Interviewer: The target is a SPOR domain-containing protein from Neptunomonas: MEPVKVAASGPASKWLKEDQLLAWPAKGYTLQLLGARSEQSVAQFMAGLNNRDKLYYFRTVYKGAPWHVVVYGQYSDRTAANRAVSTLPEELKRLKPWARSIRGVQLDIKKK

The starting binder is a nanobody, numbered sequentially along its chain: QVQLVESGGGLVQPGGSLRLSCAASGFIEYIILQSWVRQAPGEGFEWVSSISLSGNTTDGDSAKGRFTTSRDDAKNTLYLQMSNLQPEDTGVYYCATLFANRGGEIQSSWGQGTQVTVSS

Backbone model:
């Protein structure tokens, strides 16, 4: 019952920041907070937060299906990203964030 | 895994109050946020409010100043206290729980909803 092709619009599209992520230095790092198969789950997450600063949403493909990812912040290296986890609000720490290269994020964005 | 059952809806006059409940049962692990979402007939879903595991609430524009979200952890029950209800608040109110699995994937579970009707 979902024959409509994926378009730029969707319940979380207003929070997309793919152009910004693509402009970042590729050798830097970010923190991956979450992934989801449903854009609706991302919309629920983003809408339910008091503060969306430093949150960046992008779309990709994983195992042949649409995949939705939210990352946090921009860091110079993996050590700086890992260190930043301890300063996150508790809600975000519960997601068990992990350091991810910005090059990897950029490659995933381009898979579409 | 988790089942959510909303209750407490009904018919009220403008300016009236209702308290909605959402009872959760089943496997409830790794909860991130619990939310109230509403839908007027023939319209899309509108986020109303959310509460985090630590108890911090975030309200949508429609809820600000009129609705209060709370949770009773002992009963696994989420509440929405609505006051000063107006006809535009009419709709089906859903409880939705956002949770994470061990792989870092988030998913949501929704109840079947409870009807709120505000008749002028």
């Amino acid at each position: 019952m979902e024959p409509v092709k994926v378009a730029a619009s969707g319940p979380a599209s207003k929070w997309l920041k793919e152009d910004q992520l693509l402009a970042w230095p590729a050798k830097g790092y970010t923190l991956q907070l979450l992934g989801a198969r449903s854009e609706q789950s991302v919309a629920q997450f983003m809408a339910g937060l008091n503060n969306r600063d430093k949150l960046y949403y992008f779309r990709t493909v994983y195992k042949g299906a649409p995949w939705h990812v939210v990352v946090y912040g921009q860091y110079s290296d993996r050590t700086a990203a890992n260190r930043a986890v301890s300063t996150l609000p508790e809600e975000l720490k519960r997601l068990k964030p992990w350091a991810r290269s910005i090059r990897g994020v950029q490659l995933d964005i381009k898979k579409k | 895994q988790v089942q959510l059952v909303e209750s407490g809806g009904g018919l009220v006059q403008p300016g009236g109050s209702l308290r909605l409940s959402c009872a959760a049962s089943g496997f409830i692990e790794y909860i991130i946020l619990q939310s109230w979402v509403r839908q007027a007939p023939g319209e899309g879903f509108e986020w109303v409010s959310s509460i985090s595991l630590s108890g911090n609430t975030t309200d949508g524009d429609s809820a600000k100043g009129r609705f209060t979200t709370s949770r009773d952890d002992a009963k696994n029950t989420l509440y929405l206290q609505m006051s000063n209800l107006q006809p535009e608040d009419t709709g089906v109110y859903y409880c939705a729980t956002l949770f994470a699995n061990r792989g870092g994937e988030i998913q949501s579970s929704w109840g079947q909803g409870t009807q709120v009707t505000v008749s002028s």

Designer: All structures and binding effects here are computed, not measured.

Interviewer: How does changing the binder's Q to D at position 107 affect affinity?

Designer: Predicted affinity increases, and this becomes the working design. In CDR3, both glutamine and aspartate only graze target S41, so local contacts don't explain the gain. Elsewhere, the binder's framework residue W110 now rests against target Q40.

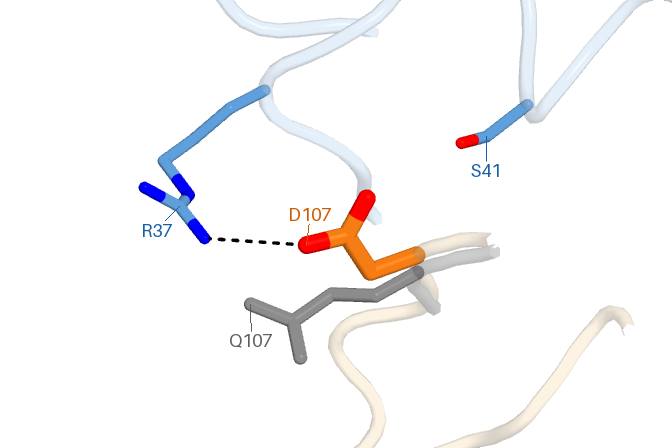
Q to D at position 107, with the old side chain gray, the new one orange, and target R37 and S41 blue. Here and below, any dashes link polar atoms that lie close in one sampled model; a bond that most other predictions lack is treated as absent in the text.

Interviewer: Would S to V at position 50 make a stronger or a weaker candidate?

Designer: Much weaker, the prediction suggests. This CDR2 serine lies against target G48, and with valine no reliable pose emerges. Glycine allows a very close approach, which probably leaves too little room for a branched side chain.

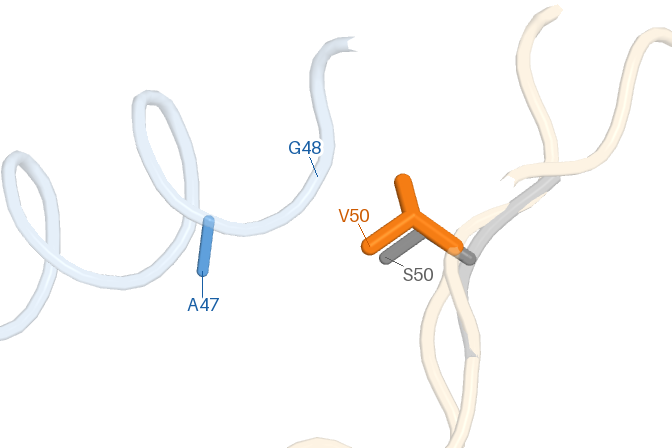
S to V at position 50, overlaid on the earlier pose beside target A47 and G48.

Interviewer: Does S to D at position 108 improve or worsen binding?

Designer: It worsens predicted binding. The CDR3 serine brushes target S41 and Q44, whereas aspartate hydrogen-bonds to S41. However, binder G104 loses its backbone hydrogen bond with target G35, and binder I32 leaves target F45, which may outweigh the gain.

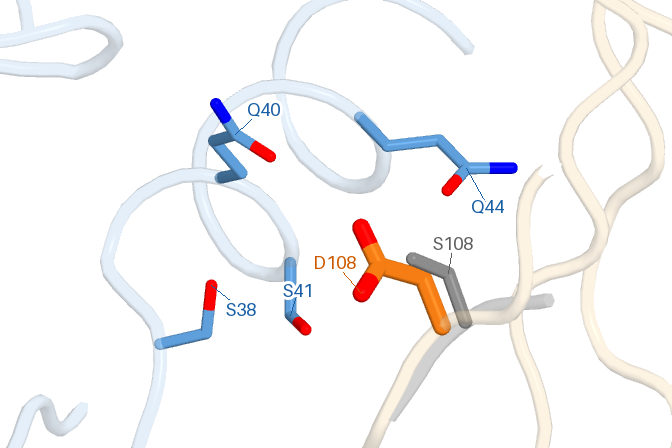
S to D at position 108, with target S38, Q40, S41 and Q44.

Interviewer: What happens to affinity with Y to R at position 30, S to M at 35 and S to Y at 52?

Designer: Computed affinity drops sharply, and the pose shifts. In CDR1, R30 reaches target K96 where tyrosine had no stable partner, while M35 loses a faint contact with target Q44. In CDR2, position 52 trades its hydrogen bond to target E91 for one to Q44. No single mutation can be blamed.

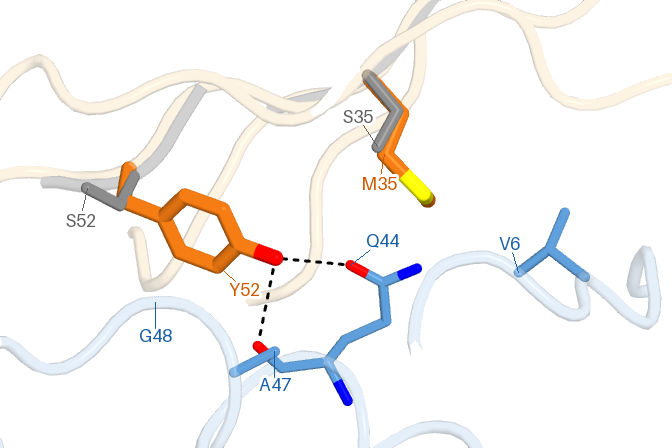
S to Y at position 52 and S to M at 35, with the old binder overlaid on the new pose near target V6, Q44, A47 and G48.

Interviewer: Is the candidate stronger or weaker with S to D at position 50, T to V at 58 and S to T at 108?

Designer: Far weaker in the prediction, with no dependable pose. Valine lacks the hydroxyl of CDR2's T58, a residue that hydrogen-bonds to target N50 and the G48 backbone. Aspartate also brings charge to the snug position 50. Either could contribute.

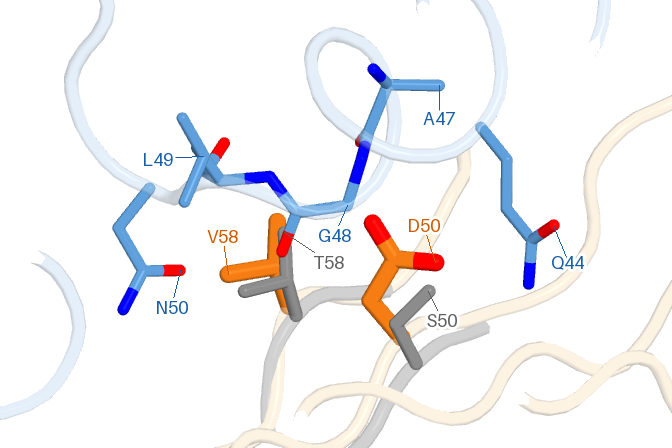
T to V at position 58 and S to D at 50, overlaid on the earlier pose near target G48, L49 and N50.

Interviewer: Does S to T at position 108 alone help or hurt?

Designer: It hurts modelled binding. Threonine turns serine's light contacts with target S41 and Q44 into hydrogen bonds, so the contacts don't explain the decline. As with aspartate here, extra hydrogen bonds need not make a better design.

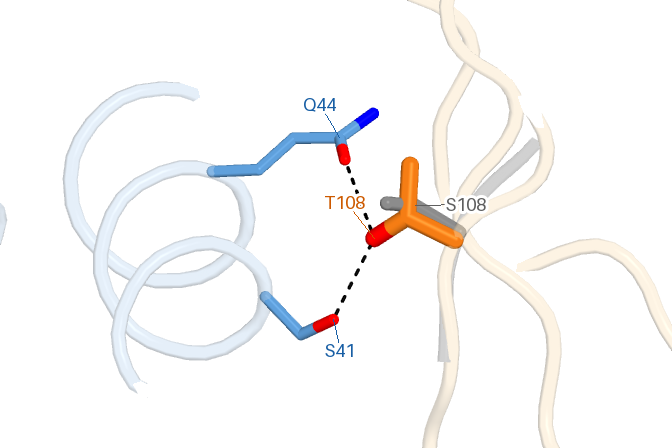
S to T at position 108, with target S41 and Q44.

Interviewer: Evaluate Y to D at position 30, L to Y at 33 and N to S at 56.

Designer: Expected affinity decreases. In CDR1, Y33 keeps leucine's packing on target F45 and G48 and adds hydrogen bonds to the Q44 and F45 backbone, but binder I32 loses F45. D30 has no lasting partner, and S56 gives up a light touch on target E91. Their effects can't be separated.

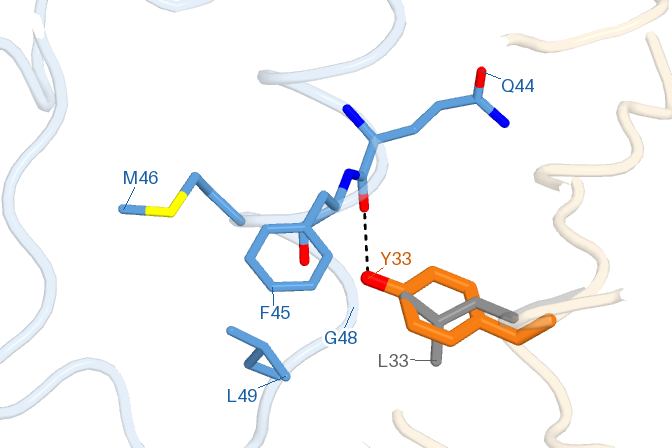
L to Y at position 33, with target Q44, F45 and G48.

Interviewer: Would S to T at position 50, T to H at 58 and L to S at 98 be stronger or weaker?

Designer: Much weaker, as modelled. T50 gains a hydrogen bond to the target's G48 backbone, but H58 keeps only packing against target N50. In CDR3, leucine covered target S41, Q44 and F45, while serine hardly reaches that helix. Losing this hydrophobic cover plausibly contributes.

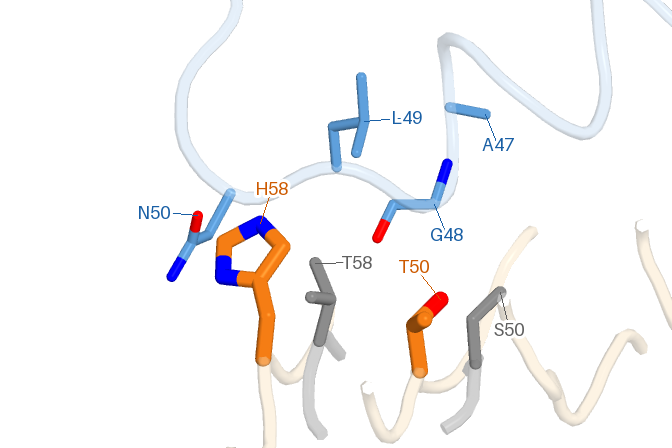
T to H at position 58 and S to T at 50, with target G48, L49 and N50.

Interviewer: Do Y to N at position 30, S to T at 52 and L to F at 53 improve or worsen binding?

Designer: They greatly improve predicted binding, and all three enter the working design. In CDR2, leucine met only target R94, whereas phenylalanine spreads across E90, E91 and R94. Those charged side chains have carbon stems that can support a flat ring. T52 retains the hydrogen bond to target E91, N30 skims target R94, and binder I32 now packs there too. The ring is an appealing explanation, but it isn't tested alone.

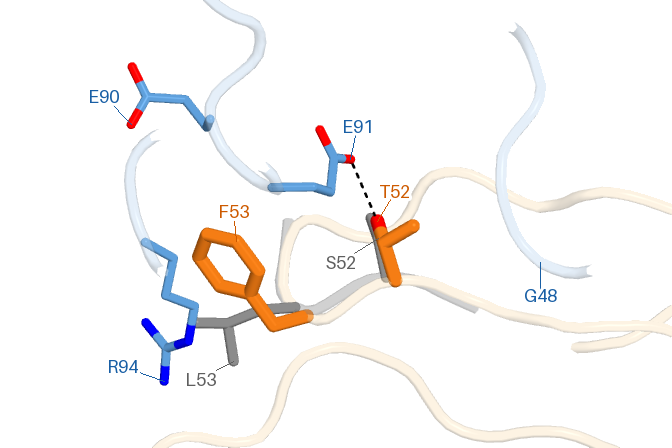
L to F at position 53 and S to T at 52, with target E90, E91 and R94.

Interviewer: What does T to R at position 97 do to affinity?

Designer: Computed affinity falls. Either residue at this CDR3 position scarcely meets target Q44, so the damage looks indirect: binder I32 loses target R94, and binder G104 loses its backbone bond with target G35.

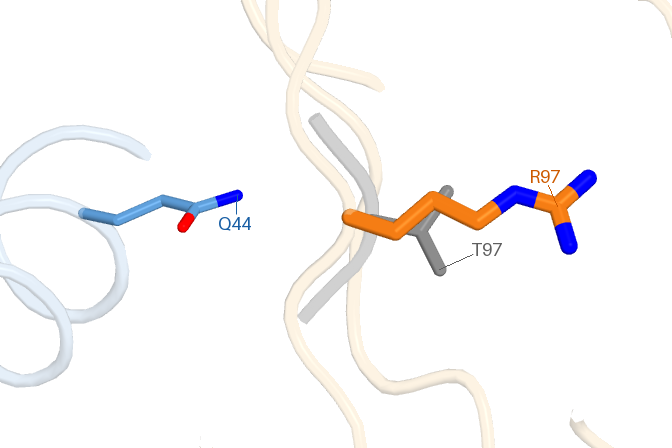
T to R at position 97, with target Q44.

Interviewer: Would T to I at position 52 strengthen or weaken the candidate?

Designer: It is predicted to weaken it. Isoleucine still lies against target E91 but has no hydroxyl to bond with it. Binder S54 also loses its hydrogen bond to E91, suggesting that this carboxylate prefers polar neighbors.

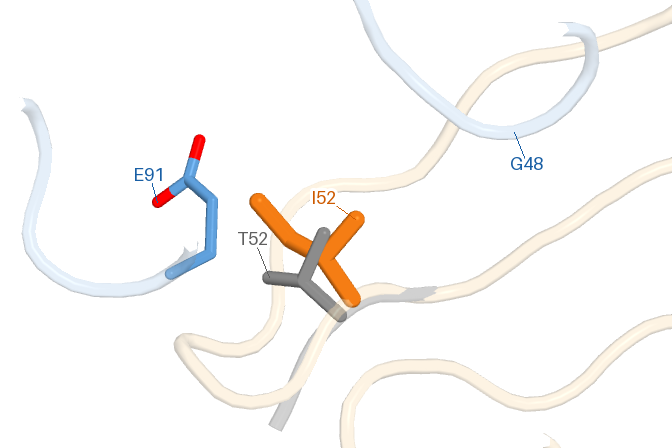
T to I at position 52, with target G48 and E91.

Interviewer: Is binding better or worse with N to D at position 30, T to A at 57 and L to H at 98?

Designer: Far worse in the prediction, and no pose is trustworthy. N30 and T57 only grazed target R94 and N50, respectively, while L98 sat against target S41, Q44 and F45. That makes the polar histidine my main suspect, though it isn't isolated.

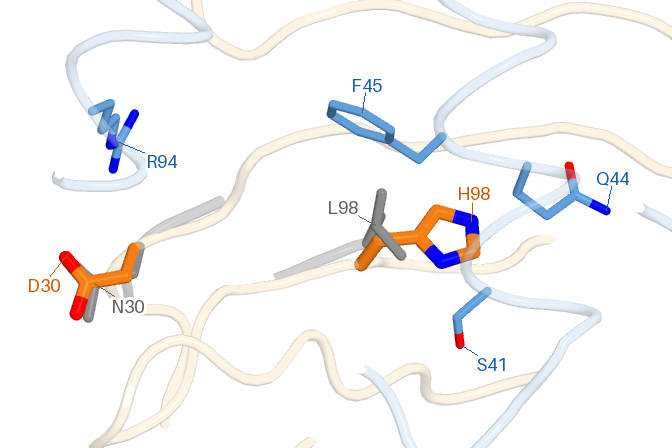
L to H at position 98 and N to D at 30, with target S41, Q44, F45 and R94.

Interviewer: How does affinity respond to A to Q at position 96?

Designer: Modelled affinity decreases. This alanine at the base of CDR3 hydrogen-bonds through its backbone to target Q44, while glutamine merely packs there. Binder I32 and W47 also lose target R94 and G48, respectively, so the added bulk may disturb the fit.

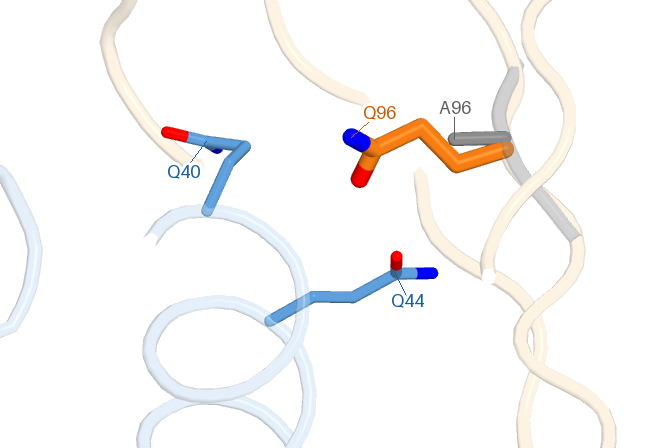
A to Q at position 96, with target Q40 and Q44.

Interviewer: Would S to R at position 50, A to V at 100 and S to G at 108 give a stronger or weaker binder?

Designer: A far weaker one is predicted, without a credible pose. A100 and S108 made only marginal contacts, whereas S50 sat against target G48. Crowding by arginine would fit the earlier valine result at 50, although the other mutations may contribute.

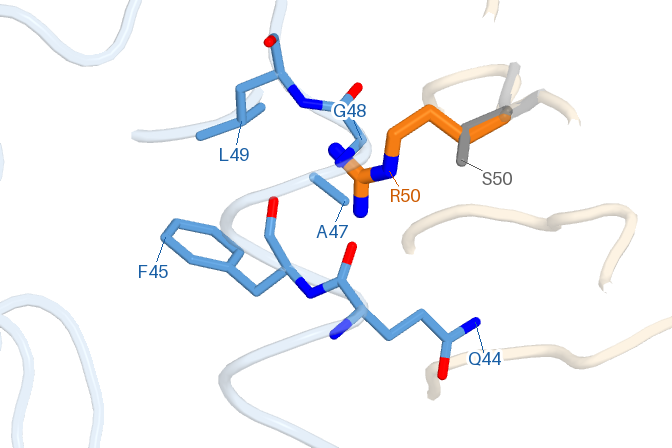
S to R at position 50, overlaid on the earlier pose near target Q44, A47 and G48.

Interviewer: Does L to K at position 98 improve or worsen binding?

Designer: It severely worsens predicted binding, leaving no convincing pose. Leucine's place against target S41, Q44 and F45 probably requires a nonpolar side chain, since burying a charge is costly. The trials containing serine and histidine here fit that reading.

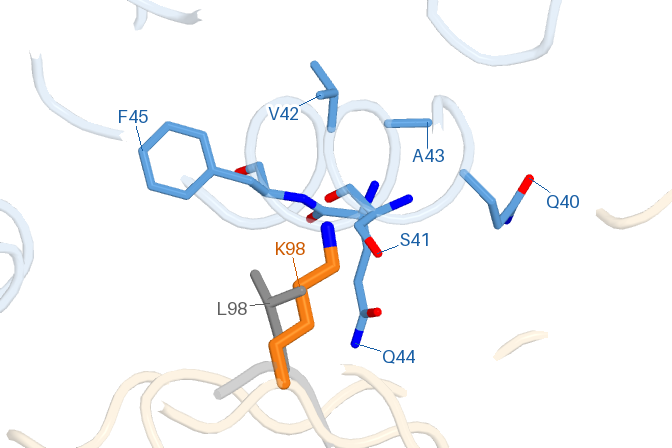
L to K at position 98, overlaid on the earlier pose near target S41, Q44 and F45.

Interviewer: Evaluate I to V at position 32, S to T at 35 and T to N at 58.

Designer: Expected affinity falls steeply. The shorter V32 in CDR1 keeps target F45 but loses R94 and L95. T35 preserves serine's hydrogen bond to target Q44. N58 exchanges hydrogen bonds to target G48 and N50 for one to the L49 backbone. Positions 32 and 58 are both plausible causes.

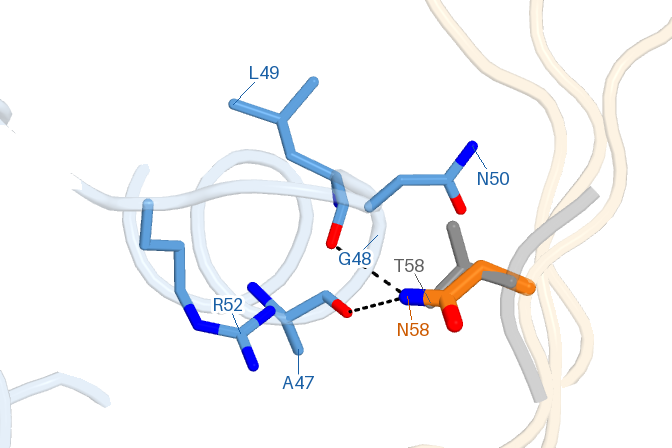
T to N at position 58, with target G48, L49 and N50.

Interviewer: Is the candidate stronger or weaker with L to F at position 33, F to D at 53 and D to S at 107?

Designer: Much weaker, by prediction. F33 adds contact with target F45, and position 107 still just brushes target S41. But D53 abandons the ring's packing on target E90, E91 and R94. Repulsion from those glutamates may be part of the combined loss.

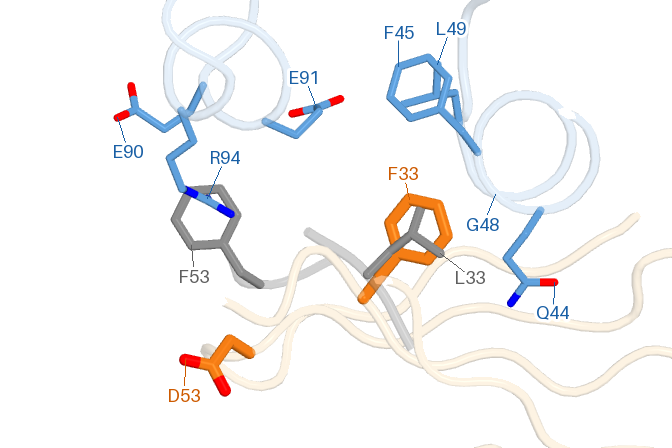
L to F at position 33 and F to D at 53, with target F45, G48, E90, E91 and R94.

Interviewer: Do I to V at position 31, S to G at 50 and S to G at 54 help or hurt?

Designer: Neither; predicted binding is about the same, so the working design stays. V31 keeps the backbone hydrogen bond to target R94, which needs no particular side chain. G50 loses contact with target G48, and G54 its hydrogen bond to target E91. A new bond from binder S108 to target Q44 may help offset these and other losses.

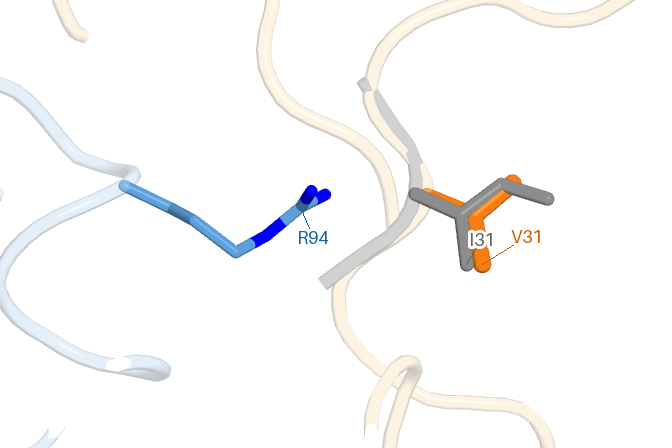
I to V at position 31, with target R94.

Interviewer: What is the effect on affinity of F to V at position 99, A to L at 100 and I to V at 106?

Designer: Predicted affinity increases, and these CDR3 mutations join the working design. L100 packs against target L95, which alanine hardly reached. V106 loses target A36 and S41 but keeps L34 and the backbone bond with G35. Position 99 has no stable contact either way. The leucine pairing may supply the gain, but it isn't isolated.

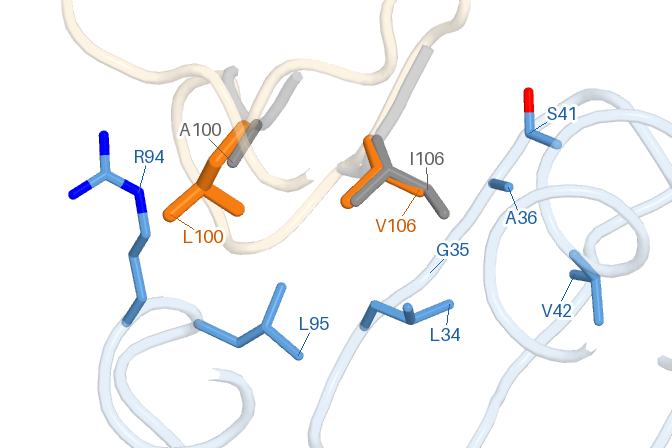
I to V at position 106 and A to L at 100, with target L34, G35, A36 and L95.

Interviewer: Which design is best overall?

Designer: The one carrying N30, T52, F53, V99, L100, V106 and D107. It has a confidently modelled interface and is predicted to bind far better than the start: QVQLVESGGGLVQPGGSLRLSCAASGFIENIILQSWVRQAPGEGFEWVSSITFSGNTTDGDSAKGRFTTSRDDAKNTLYLQMSNLQPEDTGVYYCATLVLNRGGEVDSSWGQGTQVTVSS

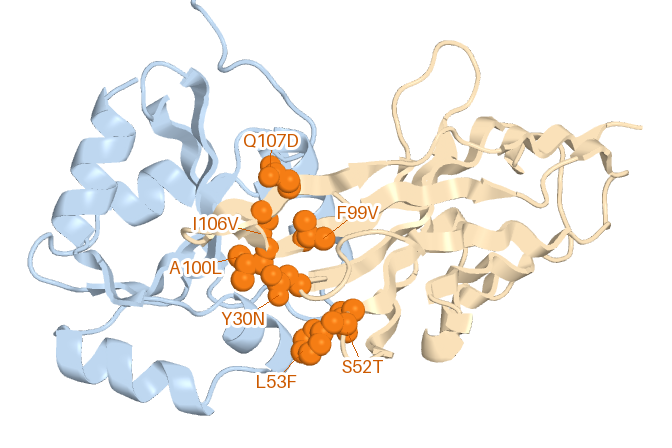
The final complex, with the target pale blue, the binder pale orange and side chains that differ from the start as orange spheres.

Interviewer: What does this target want from a binder?

Designer: The predictions favor hydrophobic side chains against its helices: L98 on target S41 and F45, I32 on target F45, R94 and L95, F53 across target E90, E91 and R94, and L100 on target L95. Of these, only position 98 is tested alone.

They also favor small polar residues, with T52 bonding to target E91 and T58 to target G48 and N50. In CDR3, the best design keeps the backbone pairing of G104 and V106 with target G35, the salt bridge from E105 to target R37, and the beneficial aspartate at 107.

They argue against anything larger than serine at 50, polar residues at 98, and losing the hydroxyl at 52. Added bulk at 96, 97 or 108 also looks best avoided, even when it offers a new hydrogen bond.